# Substitutions in an antibody Fv against an EcoEI R protein C-terminal domain-containing protein

Target, an EcoEI R protein C-terminal domain-containing protein from Oscillospiraceae, possibly just one domain of it: MNAAKAAFSKYLNDVNLDSRQIYFVNQIVEYIVQNGMMKDLSVLQEPPFTDRGSIVEVFTDLSVWMGIRKVIEQVNANAVAA

Starting Fv, with VH and VL each numbered sequentially: VH: DVQLQESGPSLVKPSQTLSLTCSVTGDSITRDYWSWIRKFPGNRLEYMGYVDYDGDTQYNPSLKSRISITRDTSKNQYYLDLNSVTTEDTATYYCANLSKEYWGQGTLVTVSA VL: DIVLTQSPATLSVTPGNSVSLSCRASQSVSNMLHWYQQKSHESPRLLIKAASVLVSGIPSRFSGSGSGTDFTLSINSVETEDFGMYFCQQYLDNHLTFGGGTKLEIK

Here is the predicted structure of the unmutated complex.
Amino acid sequence: MNAAKAAFSKYLNDVNLDSRQIYFVNQIVEYIVQNGMMKDLSVLQEPPFTDRGSIVEVFTDLSVWMGIRKVIEQVNANAVAA
Amino acid sequence: DVQLQESGPSLVKPSQTLSLTCSVTGDSITRDYWSWIRKFPGNRLEYMGYVDYDGDTQYNPSLKSRISITRDTSKNQYYLDLNSVTTEDTATYYCANLSKEYWGQGTLVTVSA
Amino acid sequence: DIVLTQSPATLSVTPGNSVSLSCRASQSVSNMLHWYQQKSHESPRLLIKAASVLVSGIPSRFSGSGSGTDFTLSINSVETEDFGMYFCQQYLDNHLTFGGGTKLEIK
């Protein structure tokens, strides 16, 4: 839990995200806190993730998505090792 | 204006290491993701991997045993090394930043005895 | 690996006619799919982001649709400058993959 929030907090501080992207990332953090990890990315097409914009509208920039994917993969790996 | 330029040999012998340089001007490789992509004869594209803003890499699993992508932030350059090449590695190699849609011109590398 | 299968491999068309190009993913990629055009002797050019978002500066005769596993690139009233290779590319996971391509050629 703390590792997941810390990983995404570092990413948010080091990357210039807009408010919809920040909302989306916060929903990813909440999901991981509740479920331990996020292996199935298809969930991102459902509420609450889509409440402030669809995935298409939020992640049209490949570098932003690659960065979010990197953090998710780190968090998933840490969850398995724990 | 951002420009990417590939450089390196156009002919490499089998079993040798293919080494390419991408020189980036107009943007810093300390930000974003910097990729290598190749196009085979017959027009198939293959994503080879990237180096990112932290210097972390991600590689195509089919190449993972043979590929290395590195960078020199002081020269604003990043590199491809592909070990143990065969004639199947003959391709046009591109450096690219896909999120900003910057591509180099591409450089043809022929692997031939 | 997420495999992208494009069909047809070659599509012959008379300028002025409309075409559709197919890309099918081996597993859901959500809407994380790009379409590229590559003309002879050029670097690839991004046409469509995220399955359906037209890139600024790309002619409006290009459009994309689909999500999950089935995606379509449509070109209304093909022009002579449109001939070349078209690739789909998924970016759902960090092992990015391209489709095998469709060659659009003059009939």

All structures and binding outcomes here come from computational prediction, not from measurement.

## Step 1

Q: VH Y33, in CDR-H1, packs against target S63 and M66 and hydrogen-bonds to the G67 backbone. Is Y33F bad news for binding?

A: No, good news: predicted binding rises. F33 keeps the packing and now rests against G67, while VL N94 gains a hydrogen bond to target R69. This patch of helix probably needs the ring more than the hydroxyl. F33 enters the working design, the best so far and the reference for each new step.

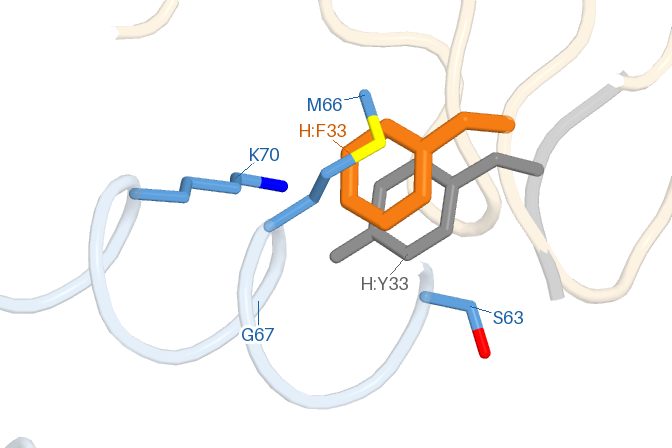
Close-up of VH Y33F, with the old side chain gray, the new one orange and target S63, M66, G67 and K70 blue. Each close-up shows one of several predicted models, with close polar atoms joined by dashes; some don't hold up in repeat predictions, and the text doesn't count them.

## Step 2

Q: VH Y53 grazes target Y11, G67 and K70, and the VL L92 backbone hydrogen-bonds to target R69. Are VH Y53P and VL L92A together a favourable change?

A: No, predicted binding is far worse, and both are dropped. The Fv no longer has a reliable placement. Proline may distort CDR-H2, or alanine may leave CDR-L3 poorly supported.

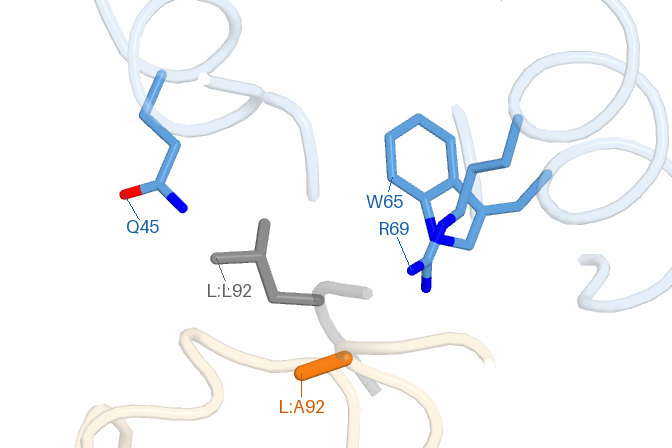
Close-up of VL L92A with target Q45, W65 and R69.

## Step 3

Q: VL M32, in CDR-L1, lies against target I55 and W65. Does M32Q disrupt association with the target?

A: Yes, predicted association is severely disrupted, so M32 stays. No convincing complex forms. Glutamine is about as long as methionine, but its polar amide probably suits these hydrophobic neighbours poorly.

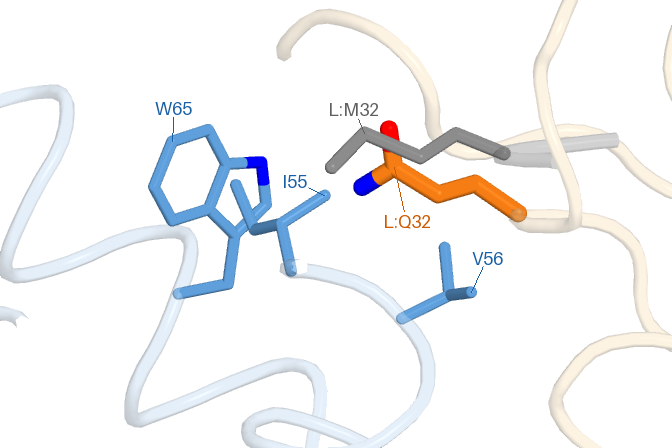
Close-up of VL M32Q with target I55, V56 and W65.

## Step 4

Q: VH L98, in CDR-H3, brushes target L62, while VL M32 contacts target I55 and W65. What verdict do VH L98F and VL M32L earn?

A: Strongly unfavourable: predicted binding falls sharply, and neither is kept. The binding mode becomes uncertain. Both residues remain hydrophobic, so the trouble may be shape, whether the bulkier ring or leucine's branching.

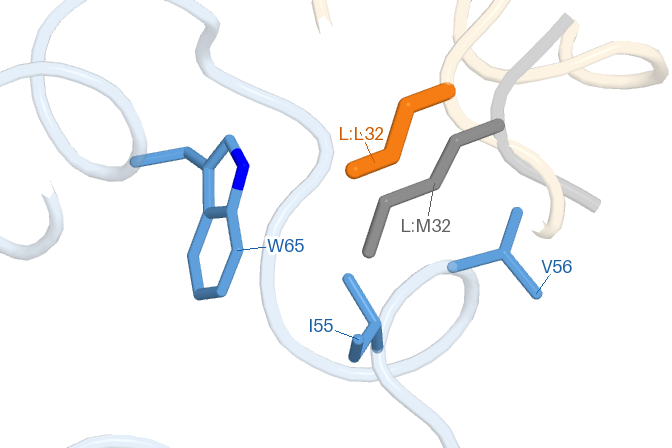
Close-up of VL M32L with target I55, V56 and W65.

## Step 5

Q: VH F33 covers target S63, M66 and G67, and VL M32 meets target I55 and W65. Are VH F33L and VL M32W bad news?

A: Yes, predicted binding suffers badly, and the working design stands. The Fv finds no dependable position. Leucine gives up a flat face and tryptophan may crowd the interface, but their effects cannot be separated.

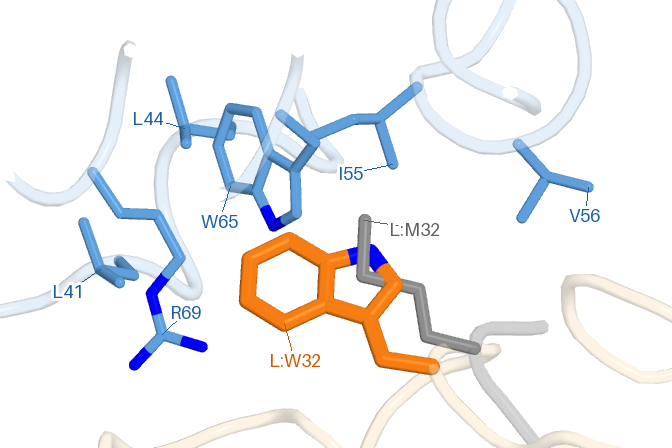
Close-up of VL M32W with target L41, L44, I55, V56, W65 and R69.

## Step 6

Q: VH Y53 lightly touches target Y11, G67 and K70, as VL L96 does target R69. Could you say whether VH Y53R with VL L96P is favourable?

A: It is unfavourable in the prediction, and both are discarded. R53 only skims target Y11 and V15, P96 makes no lasting contact, and the VL L92 backbone loses its bond to target R69. Proline may reshape CDR-L3, though arginine could share the blame.

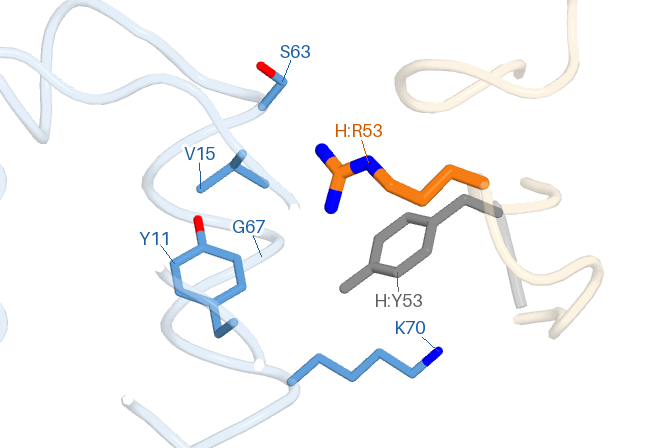
Close-up of VH Y53R with target Y11, V15, S63, G67 and K70.

## Step 7

Q: VH D32 barely reaches target S63. VL Y91 packs against target L62, and its backbone hydrogen-bonds to W65 and R69. Do VH D32Q and VL Y91S disrupt association?

A: No, predicted association is promoted, and both join the working design. Q32 packs against target S63, while S91 retains only the bond to W65. The Fv shifts: VH Y53 settles on target Y11, and VH D54 forms a salt bridge with target K10, though it also nears the like-charged D14. VL S30 and N31 lose some packing. The smaller serine may allow a better seating, or the longer, neutral glutamine may supply the gain.

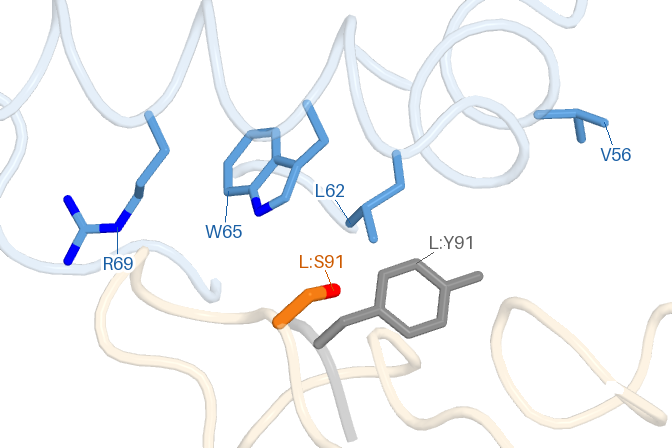
Close-up of VL Y91S with target V56, L62, W65 and R69.

## Step 8

Q: VL M32 now rests on target F59 and W65. VL L92 packs against target L41 and bonds to R69 through its backbone. What is the verdict on VL M32Q with L92M?

A: Unfavourable: predicted binding goes down, and neither is adopted. Q32 only grazes target F59, L62 and W65, while M92 holds R69 but leaves L41. VL S91 and VH R31 gain contacts, but the loss of hydrophobic packing probably outweighs them.

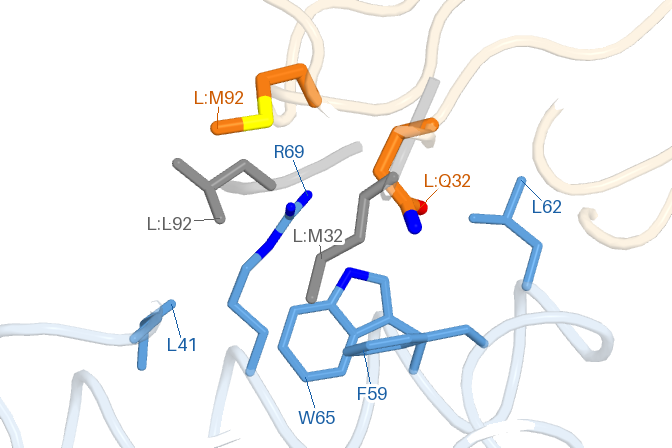
Close-up of VL M32Q and L92M with target L41, F59, L62, W65 and R69.

## Step 9

Q: With VL L92 still against target L41 and bonded to R69, is L92M alone bad news?

A: Yes, predicted binding suffers greatly, so L92 stays. The R69 bond survives, but L41 packing goes, VL N94 releases target M66, and VH Q32 leaves target S63. Leucine's branched shape may steady CDR-L3 better than flexible methionine. The contacts do not explain why this fares worse than the pair in step 8.

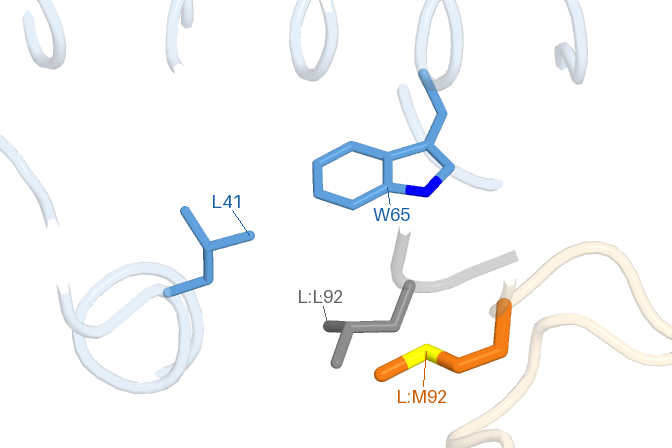
Close-up of VL L92M with target L41 and W65.

## Step 10

Q: VH D52 forms a salt bridge with target K70, and VL S30 hydrogen-bonds to target Q45. Would you call VH D52S with VL S30M favourable?

A: Yes, highly favourable for predicted binding, and both enter the working design. M30 packs against target Q45 and F59. S52 hardly touches target K70, but VH F33 and Y53 now pack against that lysine, while VH D54 loses its bridge to target K10. Added nonpolar contact at either site could explain the gain, and VH D54 and D56 remain to balance K70's charge.

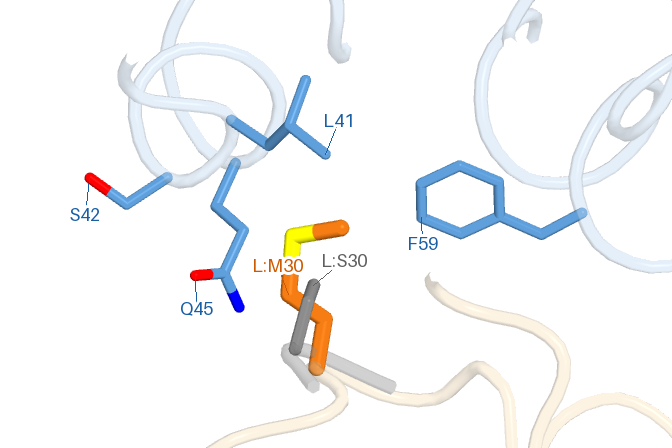
Close-up of VL S30M with target L41, S42, Q45 and F59.

## Step 11

Q: VL L92 contacts target L41, with backbone bonds to W65 and R69. VL N94 packs against target M66 and R69 and hydrogen-bonds to the M66 backbone. Do VL L92M and N94D disrupt association?

A: Yes, predicted association weakens, and both are set aside. M92 keeps L41 and R69 but loses the W65 bond, and D94 merely brushes R69. Aspartate lacks asparagine's side-chain hydrogen donor, which may cost the M66 bond, although L92M alone also removed it in step 9.

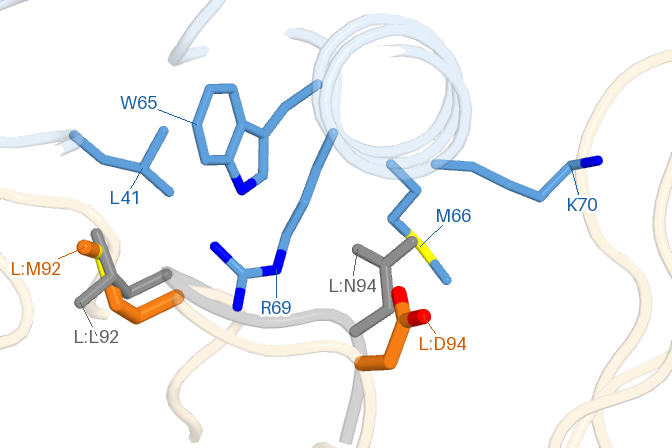
Close-up of VL L92M and N94D with target L41, W65, M66, R69 and K70.

## Step 12

Q: Framework residue VL K49 leans on target T60, while VL N94 engages target M66 and R69. What verdict would you give VL K49S with N94D?

A: Very unfavourable: predicted binding drops steeply, and the working design is unchanged. S49 hydrogen-bonds to the T60 backbone, but D94 leaves M66 and approaches target E73. VL L92 also loses its bond to target W65. Repulsion between the acids may contribute, as may the lost lysine packing.

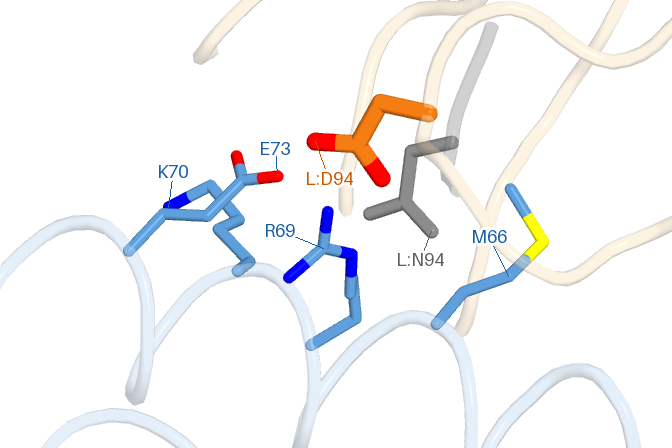
Close-up of VL N94D with target M66, R69, K70 and E73.

## Step 13

Q: VH S99 sits against target L62 and S63, and VL L96 against target M66. Are VH S99G and VL L96I bad news?

A: No, the news is neutral: predicted binding is about the same, and neither is carried forward. I96 still packs against M66, while G99 barely reaches its neighbours. VH F33 leaves target S63, and VL M30 gains target L41, so small losses and gains may cancel.

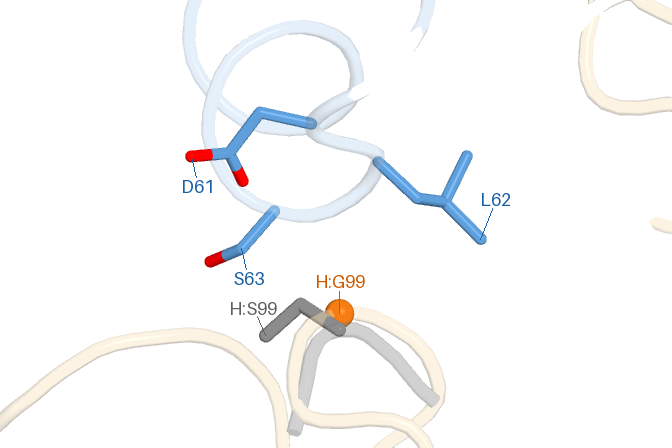
Close-up of VH S99G with target D61, L62 and S63.

## Step 14

Q: VL L92 packs against target L41 and bonds to W65 and R69, while VL D93 only grazes R69. Could you say whether VL L92R with D93F is favourable?

A: No, it is predicted to be strongly unfavourable, and both are rejected. Both new residues make backbone bonds to R69, and VL S91 and N94 also bond to it. However, R92 loses L41 and W65, and N94 loses target M66. Bonds to R69 apparently cannot replace that fit, and the added positive charge may sit poorly beside it.

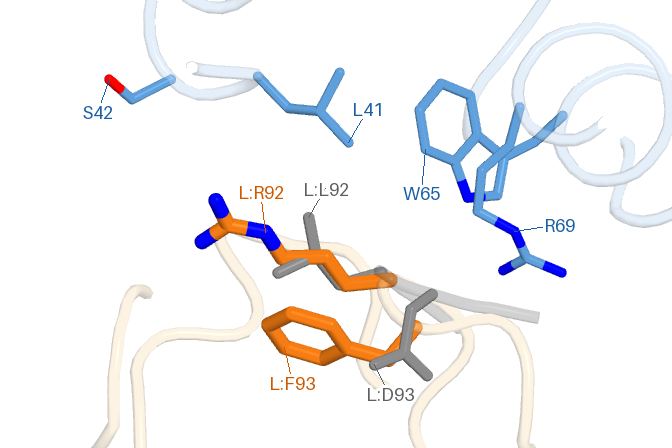
Close-up of VL L92R and D93F with target L41, S42, W65 and R69.

## Step 15

Q: VL N31 packs against target F59. Does N31Y disrupt association?

A: No, predicted association is essentially unaffected, and N31 stays. Y31 packs against target V56 instead. VH Y50 gains target K70 and VL M30 gains target L41, while VL K49 leaves target T60. The larger ring seems to trade contacts without improving the fit.

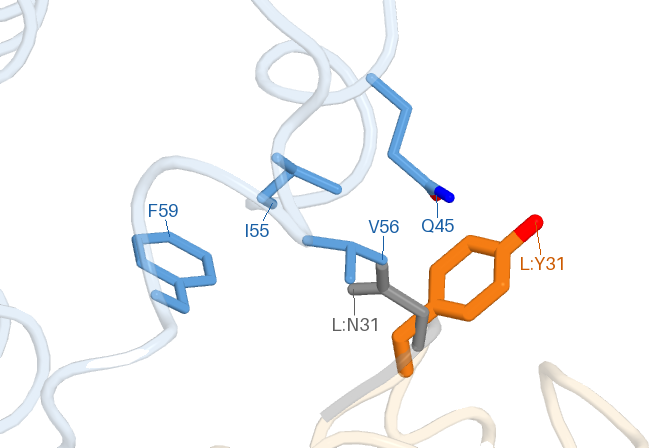
Close-up of VL N31Y with target Q45, I55, V56 and F59.

## Step 16

Q: VH Q32 rests on target S63, and VL M30 on target Q45 and F59. What verdict do VH Q32G and VL M30S receive?

A: Strongly unfavourable: predicted binding goes far down, and neither is kept. G32 makes no lasting contact, and S30 hydrogen-bonds to Q45 without reaching F59. VH Y53 also comes away from target D14, V15 and K70. Both substitutions remove packing, so either could be responsible.

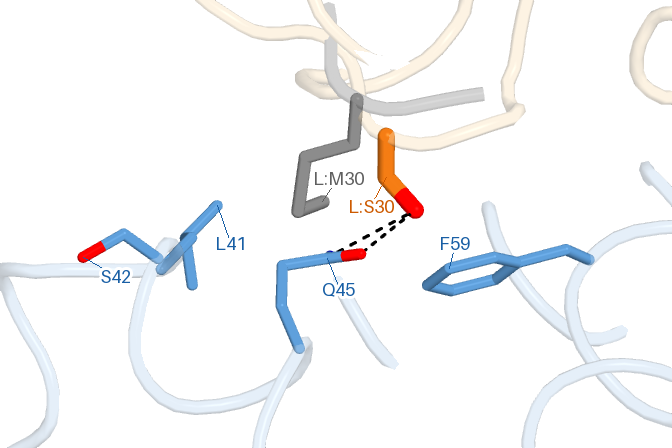
Close-up of VL M30S with target L41, S42, Q45 and F59.

## What this target wants

The best design is the one from step 10, carrying VH D32Q, Y33F and D52S with VL S30M and Y91S. Its modelled interface is confident, and its predicted binding is far better than the starting Fv's.

Final sequence: VH: DVQLQESGPSLVKPSQTLSLTCSVTGDSITRQFWSWIRKFPGNRLEYMGYVSYDGDTQYNPSLKSRISITRDTSKNQYYLDLNSVTTEDTATYYCANLSKEYWGQGTLVTVSA VL: DIVLTQSPATLSVTPGNSVSLSCRASQSVMNMLHWYQQKSHESPRLLIKAASVLVSGIPSRFSGSGSGTDFTLSINSVETEDFGMYFCQQSLDNHLTFGGGTKLEIK

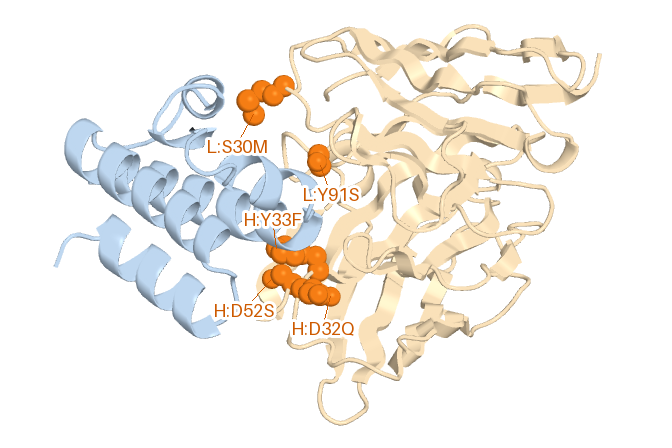
The whole final complex, with the target pale blue, the binder pale orange and side chains that differ from the start as orange spheres.

The predictions favour well-fitted nonpolar packing on the target's helices. Single substitutions support phenylalanine over tyrosine at VH 33, against target S63, M66, G67 and K70; methionine over glutamine at VL 32, against F59 and W65; and leucine over methionine at VL 92, against L41.

Evidence from paired substitutions is less specific. It favours methionine at VL 30 for target Q45 and F59, glutamine at VH 32 for S63, tyrosine at VH 53 for Y11, D14, V15 and K70, and small serines at VH 52 and VL 91. The best model also pairs acidic VH D54 and D56 with target K70, bonds the CDR-L3 backbone to W65 and R69, and places neutral VL N94 against M66. VL 31 appears tolerant, as do VH S99G and VL L96I together.

Every design that replaces VL M32 or L92, puts aspartate at VL 94, or introduces proline at VH 53 or VL 96 is predicted to bind worse, usually with another substitution present. The predictions favour avoiding those changes and preserving snug packing, even at the cost of a hydrogen bond or salt bridge.